# Shaping an antibody interface against a DUF2185 protein

The target is a DUF2185 domain-containing protein from Bacillaceae: MGNANWKQNQQGGYLSYHINVTYLGNEEPKYHVLKNPDGDGWVIGVFNSLIGGEYVPLEETGEELMIFPTVEEAKNYIDVK

The starting antibody Fv, with its heavy chain (HC) and light chain (LC) each numbered sequentially: VH: QVQLQESGPGLVKPSETLSLTCTVSGFPVTEASWHWVRQAPGKGLEWLGVIYVNGNTRYNTPFTSRLTISVDTSKNQFSLKLSSVTAADTAVYYCARFHWFALDHWGQGTLVTVSS VL: EIVLTQSPDFQSVTPKEKVTITCRASQSIRKRLHWYQQKPDQSPKLLIKHAYILHSGIPSRFSGSGSGTDFTLTINSLEAEDAATYYCQQRRSARHTFGQGTKLEIK

Predicted structure:
């Protein structure tokens, strides 16, 4: 059983309902953990209010996409920050 | 597999409203942002606008007064209305899904001709 | 507004050779630049996302690089089926902007 603060969407990804950002007066989940569409592992999207409500990749140095071997490792990266 | 299909009239009279629907299969319309892009004959791609997961919309500056994008979740569709059309609005219109980084699925496109 | 300028507008190319197409942004867009291929009478097709990530199902002869304002799409050994128009697209601003396109034709 995953972290109760993460809620699964229909695509099998997870939204961080315990960590939010305010956008246009609404609370939006800040993070989206999803299966890597381009290979093995899991990736993290960050809600980008500058783009208007789409998730963008979480990048360690702004150069490389962060990829986690398991969904739990991706969630834990966010939860321990 | 995700598939997108545009539908609507291929001929629209000047000053009237161009209305198109994109039918989405294989993916819930509520779980992505959805875009309209057009291409005038012999020209490049022109982004028109988007409807986001939360229902908010954003339109390219030239279209802010004429463009409406909406979603019908019961039919798994999203739509475009462009009012007060002129011959300059003649183009192939594409619907597209934004997922992860980019527009990863596109409809086949539908030509809309604005003519008297 | 962020403007994307592609170079060249048109290039006549020979199969098996390396082809390089560039896209320059009017201000920094970090790595939020994507490449699309459009063959005649077809819909655009996503090739490269986030400057360097090859989309699923795209041949490995395609690659992308760059960050900030200068970006490159490379076709390492051109095939005849690669004759198409190529577009870059940015996602750094709230508006989505396409470059004007680069048309590749086979000699």
């Amino acid at each position: 059983m995953g972290n109760a603060n993460w809620k699964q969407n229909q695509q099998g990804g997870y939204l961080s309902y315990h960590i939010n950002v305010t956008y246009l007066g609404n609370e939006e989940p800040k993070y989206h953990v999803l299966k890597n569409p381009d290979g093995d592992g899991w990736v993290i999207g960050v809600f980008n209010s500058l783009i208007g409500g789409e998730y963008v990749p979480l990048e360690e140095t702004g150069e490389e996409l962060m990829i986690f071997p398991t969904v739990e490792e991706a969630k834990n990266y966010i939860d321990v920050k | 597999q995700v598939q997108l299909q545009e539908s609507g009239p291929g001929l629209v009279k000047p000053s009237e409203t161009l209305s198109l629907t994109c039918t989405v299969s294989g993916f819930p319309v509520t779980e992505a942002s959805w875009h309209w892009v057009r291409q005038a004959p012999g020209k490049g791609l022109e982004w028109l606008g988007v409807i986001y997961v939360n229902g908010n919309t954003r339109y390219n500056t030239p279209f802010t007064s004429r463009l409406t994008i909406s979603v019908d979740t019961s039919k798994n569709q999203f739509s475009l209305k462009l009012s007060s059309v002129t011959a300059a609005d003649t183009a192939v219109y594409y619907c597209a899904r934004f997922h992860w980084f980019a527009l990863d699925h596109w409809g086949q496109g539908t030509l809309v001709t604005v003519s008297s | 507004e962020i403007v994307l300028t592609q170079s060249p507008d048109f290039q006549s190319v020979t199969p098996k050779e390396k082809v390089t197409i560039t896209c320059r942004a009017s201000q920094s867009i970090r790595k939020r630049l994507h490449w699309y291929q459009q063959k005649p009478d077809q819909s655009p097709k996503l090739l490269i996302k986030h400057a360097y990530i090859l989309h699923s199902g795209i041949p490995s002869r395609f690659s992308g690089s760059g960050s900030g304002t200068d970006f490159t799409l490379t076709i390492n050994s051109l095939e005849a089926e690669d004759a198409a128009t190529y577009y870059c697209q940015q996602r750094r601003s709230a508006r989505h902007t396409f470059g004007q396109g680069t048309k590749l034709e086979i000699k």

All structures and outcomes here are computed predictions, and none has been checked by experiment.

## The CDR3 loops and their neighbours

Q: Round 1 makes the swap LC R91→S in CDR-L3. How does it compare with the start?

A: The two score about level, so the start remains the running best. Arginine forms a salt bridge with target E54 and lies against target I51, whereas serine holds no lasting contact. HC S33 and H35 also hydrogen-bond to that glutamate, which may make the bridge dispensable.

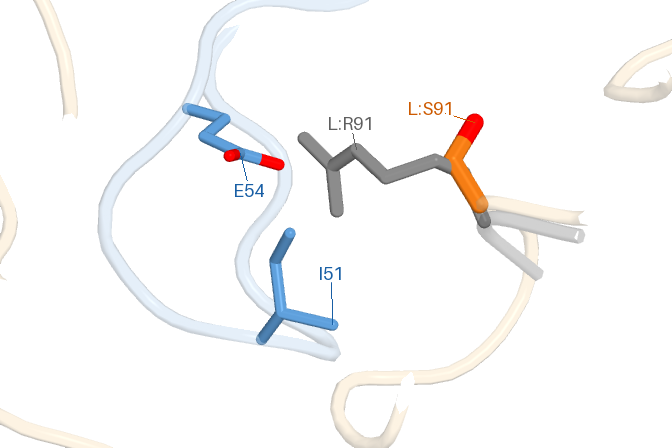
LC R91→S beside target I51 and E54, with the old side chain gray, the new one orange and target residues blue. Dashes in these pictures mark polar contacts in a single prediction; the text counts only contacts that most of the models share.

Q: Round 2 combines HC E31→S in CDR-H1, HC F101→Q in CDR-H3 and LC H50→N in CDR-L2. What happens?

A: The design falls far behind in the prediction and is dropped. In the running best, HC E31 hydrogen-bonds to target Q11 and the backbone of target Q10 and Q11, HC F101 rests on target P57, and LC H50 hydrogen-bonds to target E59. The variant cannot be placed reliably on the target, so there are no new contacts to explain the loss.

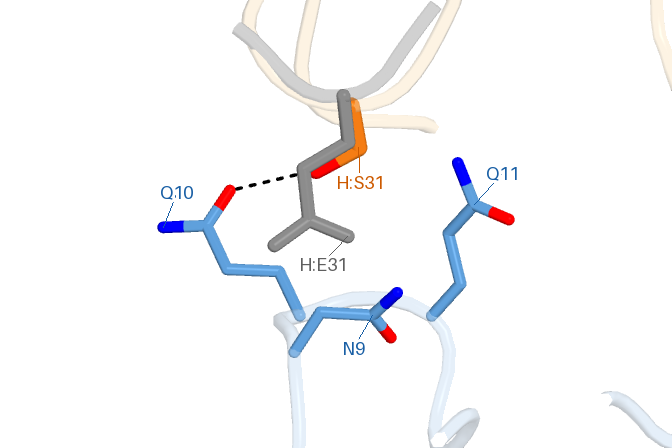
HC E31→S with target N9, Q10 and Q11.

Q: How does round 3 fare, with HC F98→Y and H99→Y in CDR-H3 and LC R32→F in CDR-L1?

A: It scores above the start and becomes the running best. HC Y98 keeps a ring against target E54 and adds a hydrogen bond to the backbone of target Y55, something phenylalanine's side chain cannot do. HC Y99 trades a hydrogen bond to target Q11 for contact with target Q11 and L34. LC F32 meets target V56 as arginine did, with a nonpolar ring that plausibly suits valine better. The credit belongs to the set.

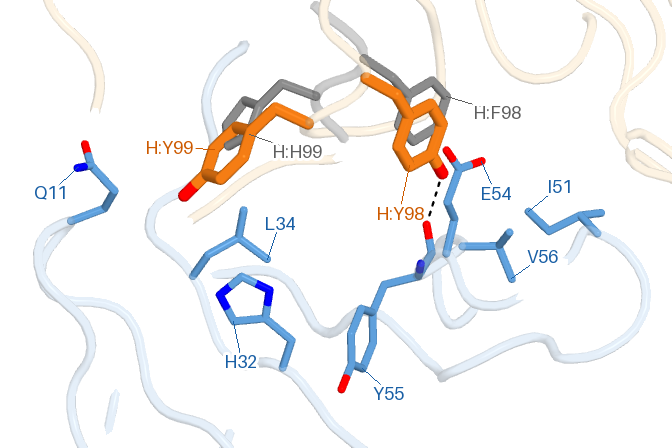
HC F98→Y and H99→Y among target Q11, L34, E54 and Y55.

Q: Round 4 tries HC Y99→F, LC K49→S in the framework, and LC H50→A. Where does it land?

A: Far below the running best, which stays. The swaps remove the side chains behind LC K49's salt bridge to target D38 and LC H50's hydrogen bond to target E59, along with the hydroxyl of HC Y99. Leaving those acids without their partners is a plausible cause, but the modelled complex is too uncertain to show it.

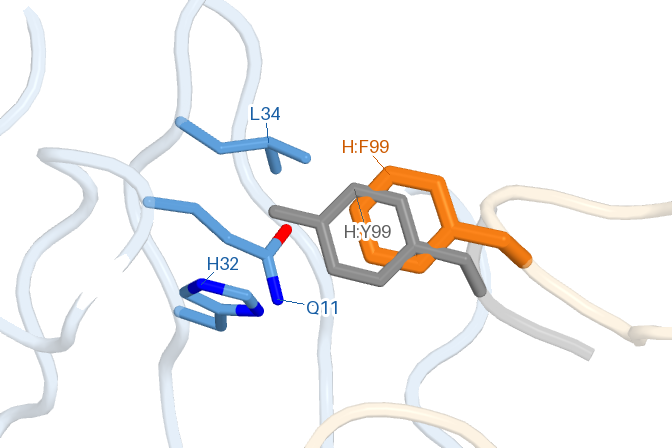
HC Y99→F near target Q11, H32 and L34.

## Around the target's nonpolar patch

Q: What follows in round 5 from HC P28→S in CDR-H1, together with HC Y98→F and W100→V in CDR-H3?

A: The prediction is essentially unchanged, and the swaps are not kept. HC S28 only grazes target Q10, where proline sat, and HC F98 loses the bond to the target Y55 backbone. HC V100 covers less than tryptophan did, but neighbouring HC F101 gains target V43, G45 and Y55. Gains and losses may be cancelling.

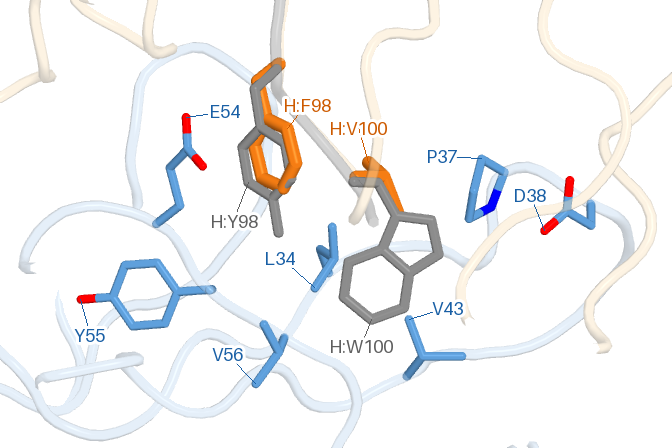
HC W100→V and Y98→F with target L34, P37, V43, E54 and Y55.

Q: Round 6 shortens one CDR-L2 side chain, LC I53→V. What is the effect?

A: It roughly ties with the running best, which is retained. Isoleucine leans on target L65, while valine, a carbon shorter, hardly reaches it. The CDR-H3 contacts shift somewhat too, but this particular nonpolar contact seems to count for little.

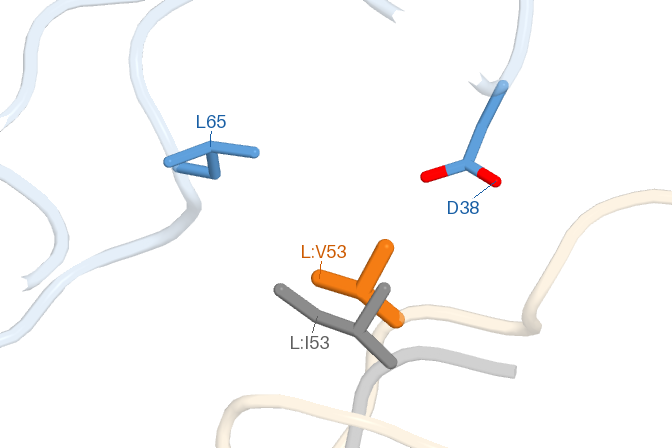
LC I53→V next to target D38 and L65.

Q: Round 7 takes HC W100→V by itself. How does it do?

A: It comes out ahead in the prediction and is carried forward. Tryptophan spreads over target L34, P37, V43, I44, G45 and P57. Valine keeps only target L34 and P37, and HC F101 again picks up target V43, G45 and Y55. The smaller residue probably lets the adjacent ring settle onto the target's strands, where glycine leaves room. This also suggests that the other swaps in round 5, singly or together, offset a gain.

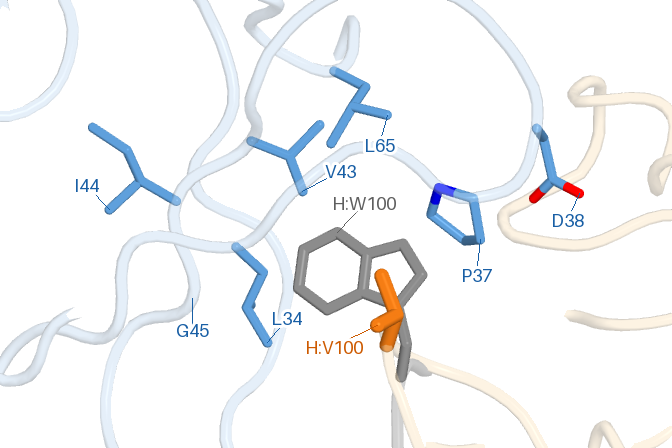
HC W100→V against target L34, P37, V43, I44 and G45.

Q: In round 8 the only swap is HC Y98→A. What does the prediction say?

A: The variant scores far below the running best, so tyrosine stays. Alanine scarcely reaches target E54 and has no hydroxyl for the target Y55 backbone. HC F101 also loses target V43, G45 and Y55, which suggests that the tyrosine helps position the loop as well as making its own contacts.

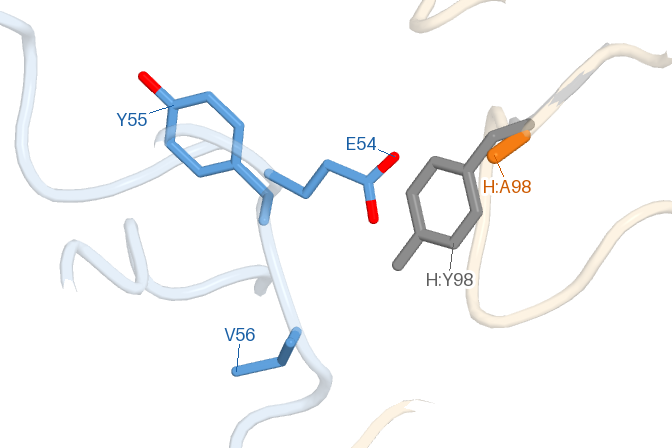
HC Y98→A with target E54, Y55 and V56.

## The acidic loops and the adjoining strands

Q: Round 9 makes LC R30→G in CDR-L1. Which way does it go?

A: It comes out behind and is set aside. Arginine forms salt bridges with target E59 and E63, and glycine makes no stable contact. A positive charge appears to suit this glutamate-rich loop, though glycine's flexibility could also contribute to the loss.

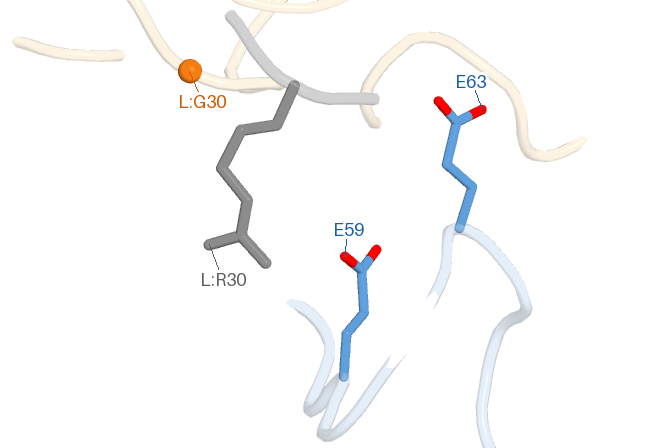
LC R30→G facing target E59 and E63.

Q: Round 10 joins HC F27→L in CDR-H1, HC V100→A and LC Y52→T in CDR-L2. What results?

A: The design scores below the running best, and nothing is kept. HC L27 still meets target Q11, but HC A100 loses target L34 and holds only target P37. LC T52 gives up tyrosine's hydrogen bonds to target E64 and the target L65 backbone. Hydrogen bonds around target Q11 also rearrange. Shorter reach is a likely cost, though no single swap can be blamed.

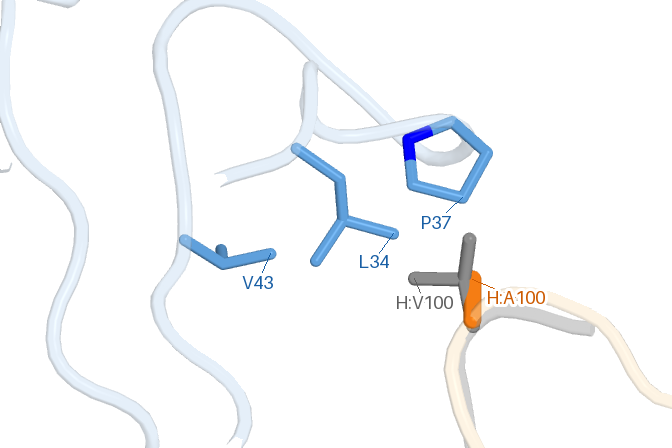
HC V100→A beside target L34, P37 and V43.

Q: What about round 11, with HC F101→W, LC H55→K in CDR-L2 and LC H96→S in CDR-L3?

A: This set moves ahead in the prediction and becomes the running best. HC W101 keeps target V43, G45, V56 and P57, and exchanges target L34 and Y55 for L65. LC K55 loses histidine's hydrogen bond to target D38, while LC S56 comes against that residue. LC S96 drops a marginal contact with target E54. Elsewhere, LC Y52 gains contact with target L65, and LC R91 bonds to the target I51 backbone. The larger ring may fit the nonpolar surface better, but its effect is not isolated.

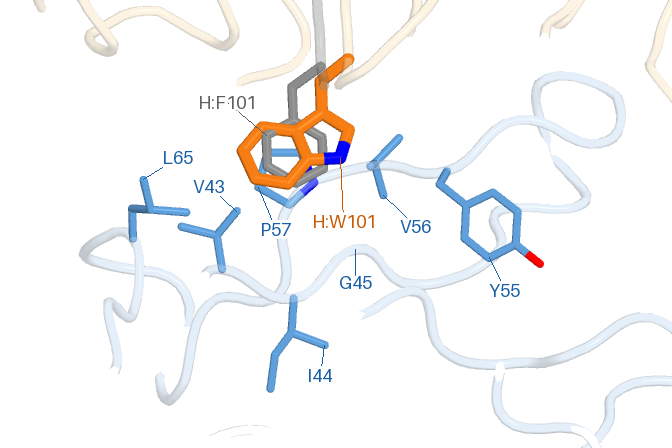
HC F101→W over target V43, G45, V56, P57 and L65.

## The heavy chain along the target's strands

Q: Round 12 brings HC Y52→Q and R58→L in CDR-H2, plus HC Y98→N. How does it compare?

A: It finishes about even, leaving the running best in place. HC Q52 replaces the ring's contacts along target I51 to E54 with hydrogen bonds to target E54 and the target G52 backbone. HC position 58 is peripheral either way. HC N98 loses the bond to target Y55, while LC K31 gains a salt bridge to target E59. Given round 8, the new polar contacts may be compensating, so HC Y98 is not required in every setting.

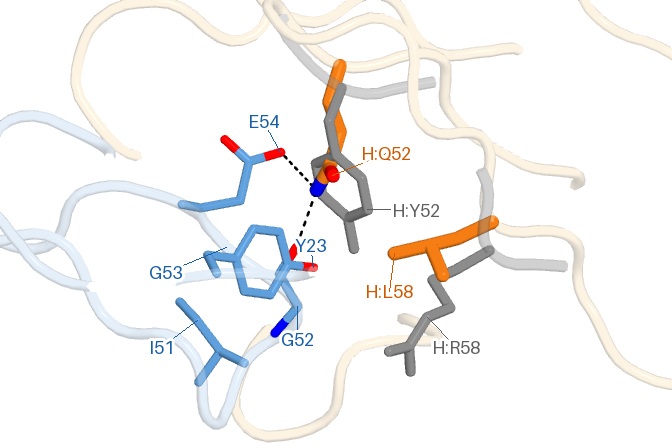
HC Y52→Q and R58→L near target Y23, I51, G52 and E54.

Q: Round 13 tries HC V100→W, now beside HC W101. What is the outcome?

A: It falls behind in the prediction, and valine remains. Tryptophan adds target V43 to the contacts with target L34 and P37, but HC W101 loses target G45 and LC Y52 no longer lies against target L65. In line with round 7, bulk here seems to crowd the neighbouring ring.

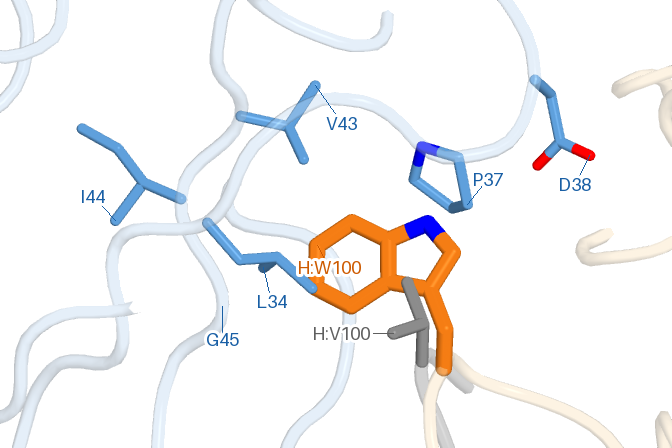
HC V100→W with target L34, P37, V43 and G45.

## Polar contacts across both chains

Q: Round 14 combines HC E31→T, LC H50→K and, in CDR-L3, LC R92→Y. Where does it rank?

A: Far behind the running best, so it is discarded. HC T31 loses glutamate's hydrogen bonds to target Q10 and Q11. LC position 92 has little contact before or after, but nearby LC A94 loses its backbone bond to target L50. LC K50 does form a salt bridge with target E59, which is apparently not enough to offset the losses.

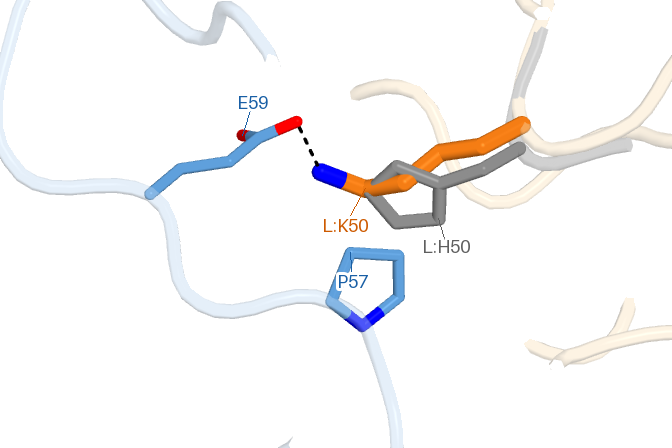
LC H50→K beside target P57 and E59.

Q: How does round 15 turn out, with HC E31→N, HC N56→D in CDR-H2 and LC H50→M?

A: It too scores far below the running best and is not adopted. HC N31 still touches target Q10, and LC M50 target P57, but neither keeps its predecessor's hydrogen bonding. HC D56 slips away from target L24. The lost bonds offer a likely explanation, although HC E31 and LC H50 again change together and their shares cannot be separated.

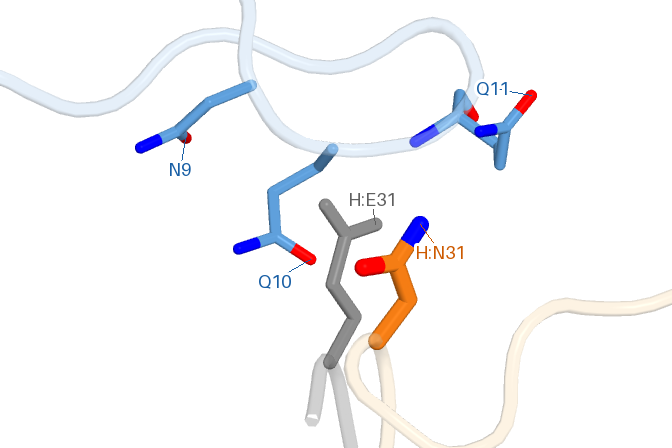
HC E31→N with target N9, Q10 and Q11.

Q: Round 16 makes HC Y99→K, LC I53→L and LC R91→K. What happens?

A: The design comes out behind by a wide margin, and the running best holds. HC K99 loses the ring's contact with target Q11 and only brushes target H32, while HC E31 loses its bond to target Q11. LC L53 still meets target L65. LC K91 keeps the bridge to target E54 but lets go of target I51. Since both LC positions tolerated earlier swaps, suspicion falls mainly on HC Y99→K, without proof.

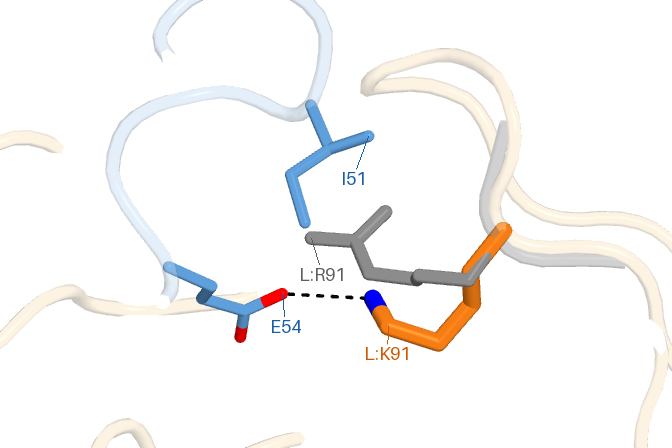
LC R91→K near target I51 and E54.

Q: Round 17 tries HC Y98→F, HC W101→F and LC A94→S in CDR-L3. How does it fare?

A: It scores below the running best and is left out. HC F98 lacks the bond to the target Y55 backbone, and HC F101 touches target Y55 in place of L65. LC S94 stays against target I51 but loses the backbone-to-backbone bond with target L50, perhaps through a small loop shift. Any of these could contribute.

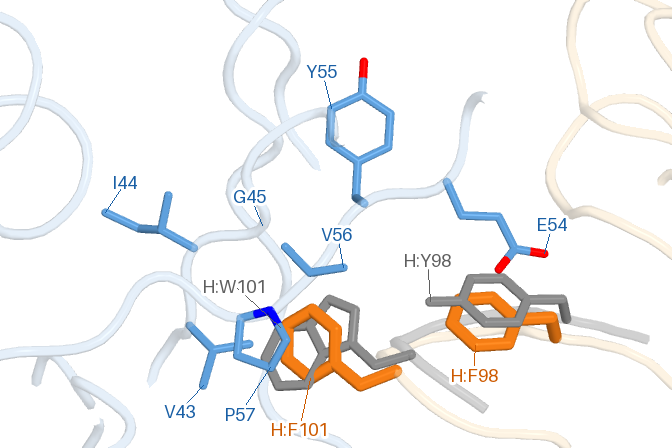
HC W101→F and Y98→F among target V43, G45, E54, Y55 and P57.

## The whole interface

The overall best is the round 11 design, which scores far above the start and has a confidently predicted interface. It carries HC F98→Y, H99→Y, W100→V and F101→W, with LC R32→F, H55→K and H96→S.

Its sequence: VH: QVQLQESGPGLVKPSETLSLTCTVSGFPVTEASWHWVRQAPGKGLEWLGVIYVNGNTRYNTPFTSRLTISVDTSKNQFSLKLSSVTAADTAVYYCARYYVWALDHWGQGTLVTVSS VL: EIVLTQSPDFQSVTPKEKVTITCRASQSIRKFLHWYQQKPDQSPKLLIKHAYILKSGIPSRFSGSGSGTDFTLTINSLEAEDAATYYCQQRRSARSTFGQGTKLEIK

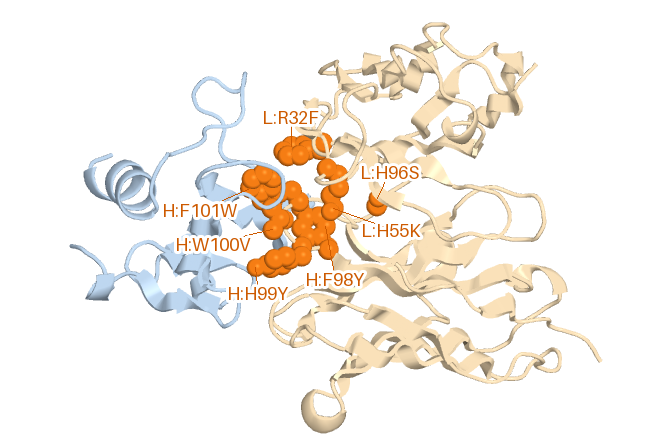
The final complex, with the target pale blue, the binder pale orange and side chains that differ from the start as orange spheres.

The predictions favor a CDR-H3 with a compact nonpolar valine at HC 100, against target L34 and P37, next to a large aromatic at HC 101 covering target V43, G45, V56 and P57. They favor tyrosine at HC 98, where it reaches the target Y55 backbone. Aromatic rings at HC 99 and LC 32 also look suitable, though their support, like that for tryptophan at HC 101, comes from grouped swaps.

Around this core, the favored designs give the target's acids positive or hydrogen-bonding partners. The clearest case is LC R30 near target E59 and E63. Grouped swaps also argue for keeping LC K49 by target D38, LC H50 and Y52 along the target loop from E59 to L65, and HC E31 by target Q10 and Q11. LC 53 and 91 appear more tolerant.

The predictions argue against tryptophan at HC 100, alanine at HC 98, glycine at LC 30, and combinations that strip hydrogen bonds from the polar rim.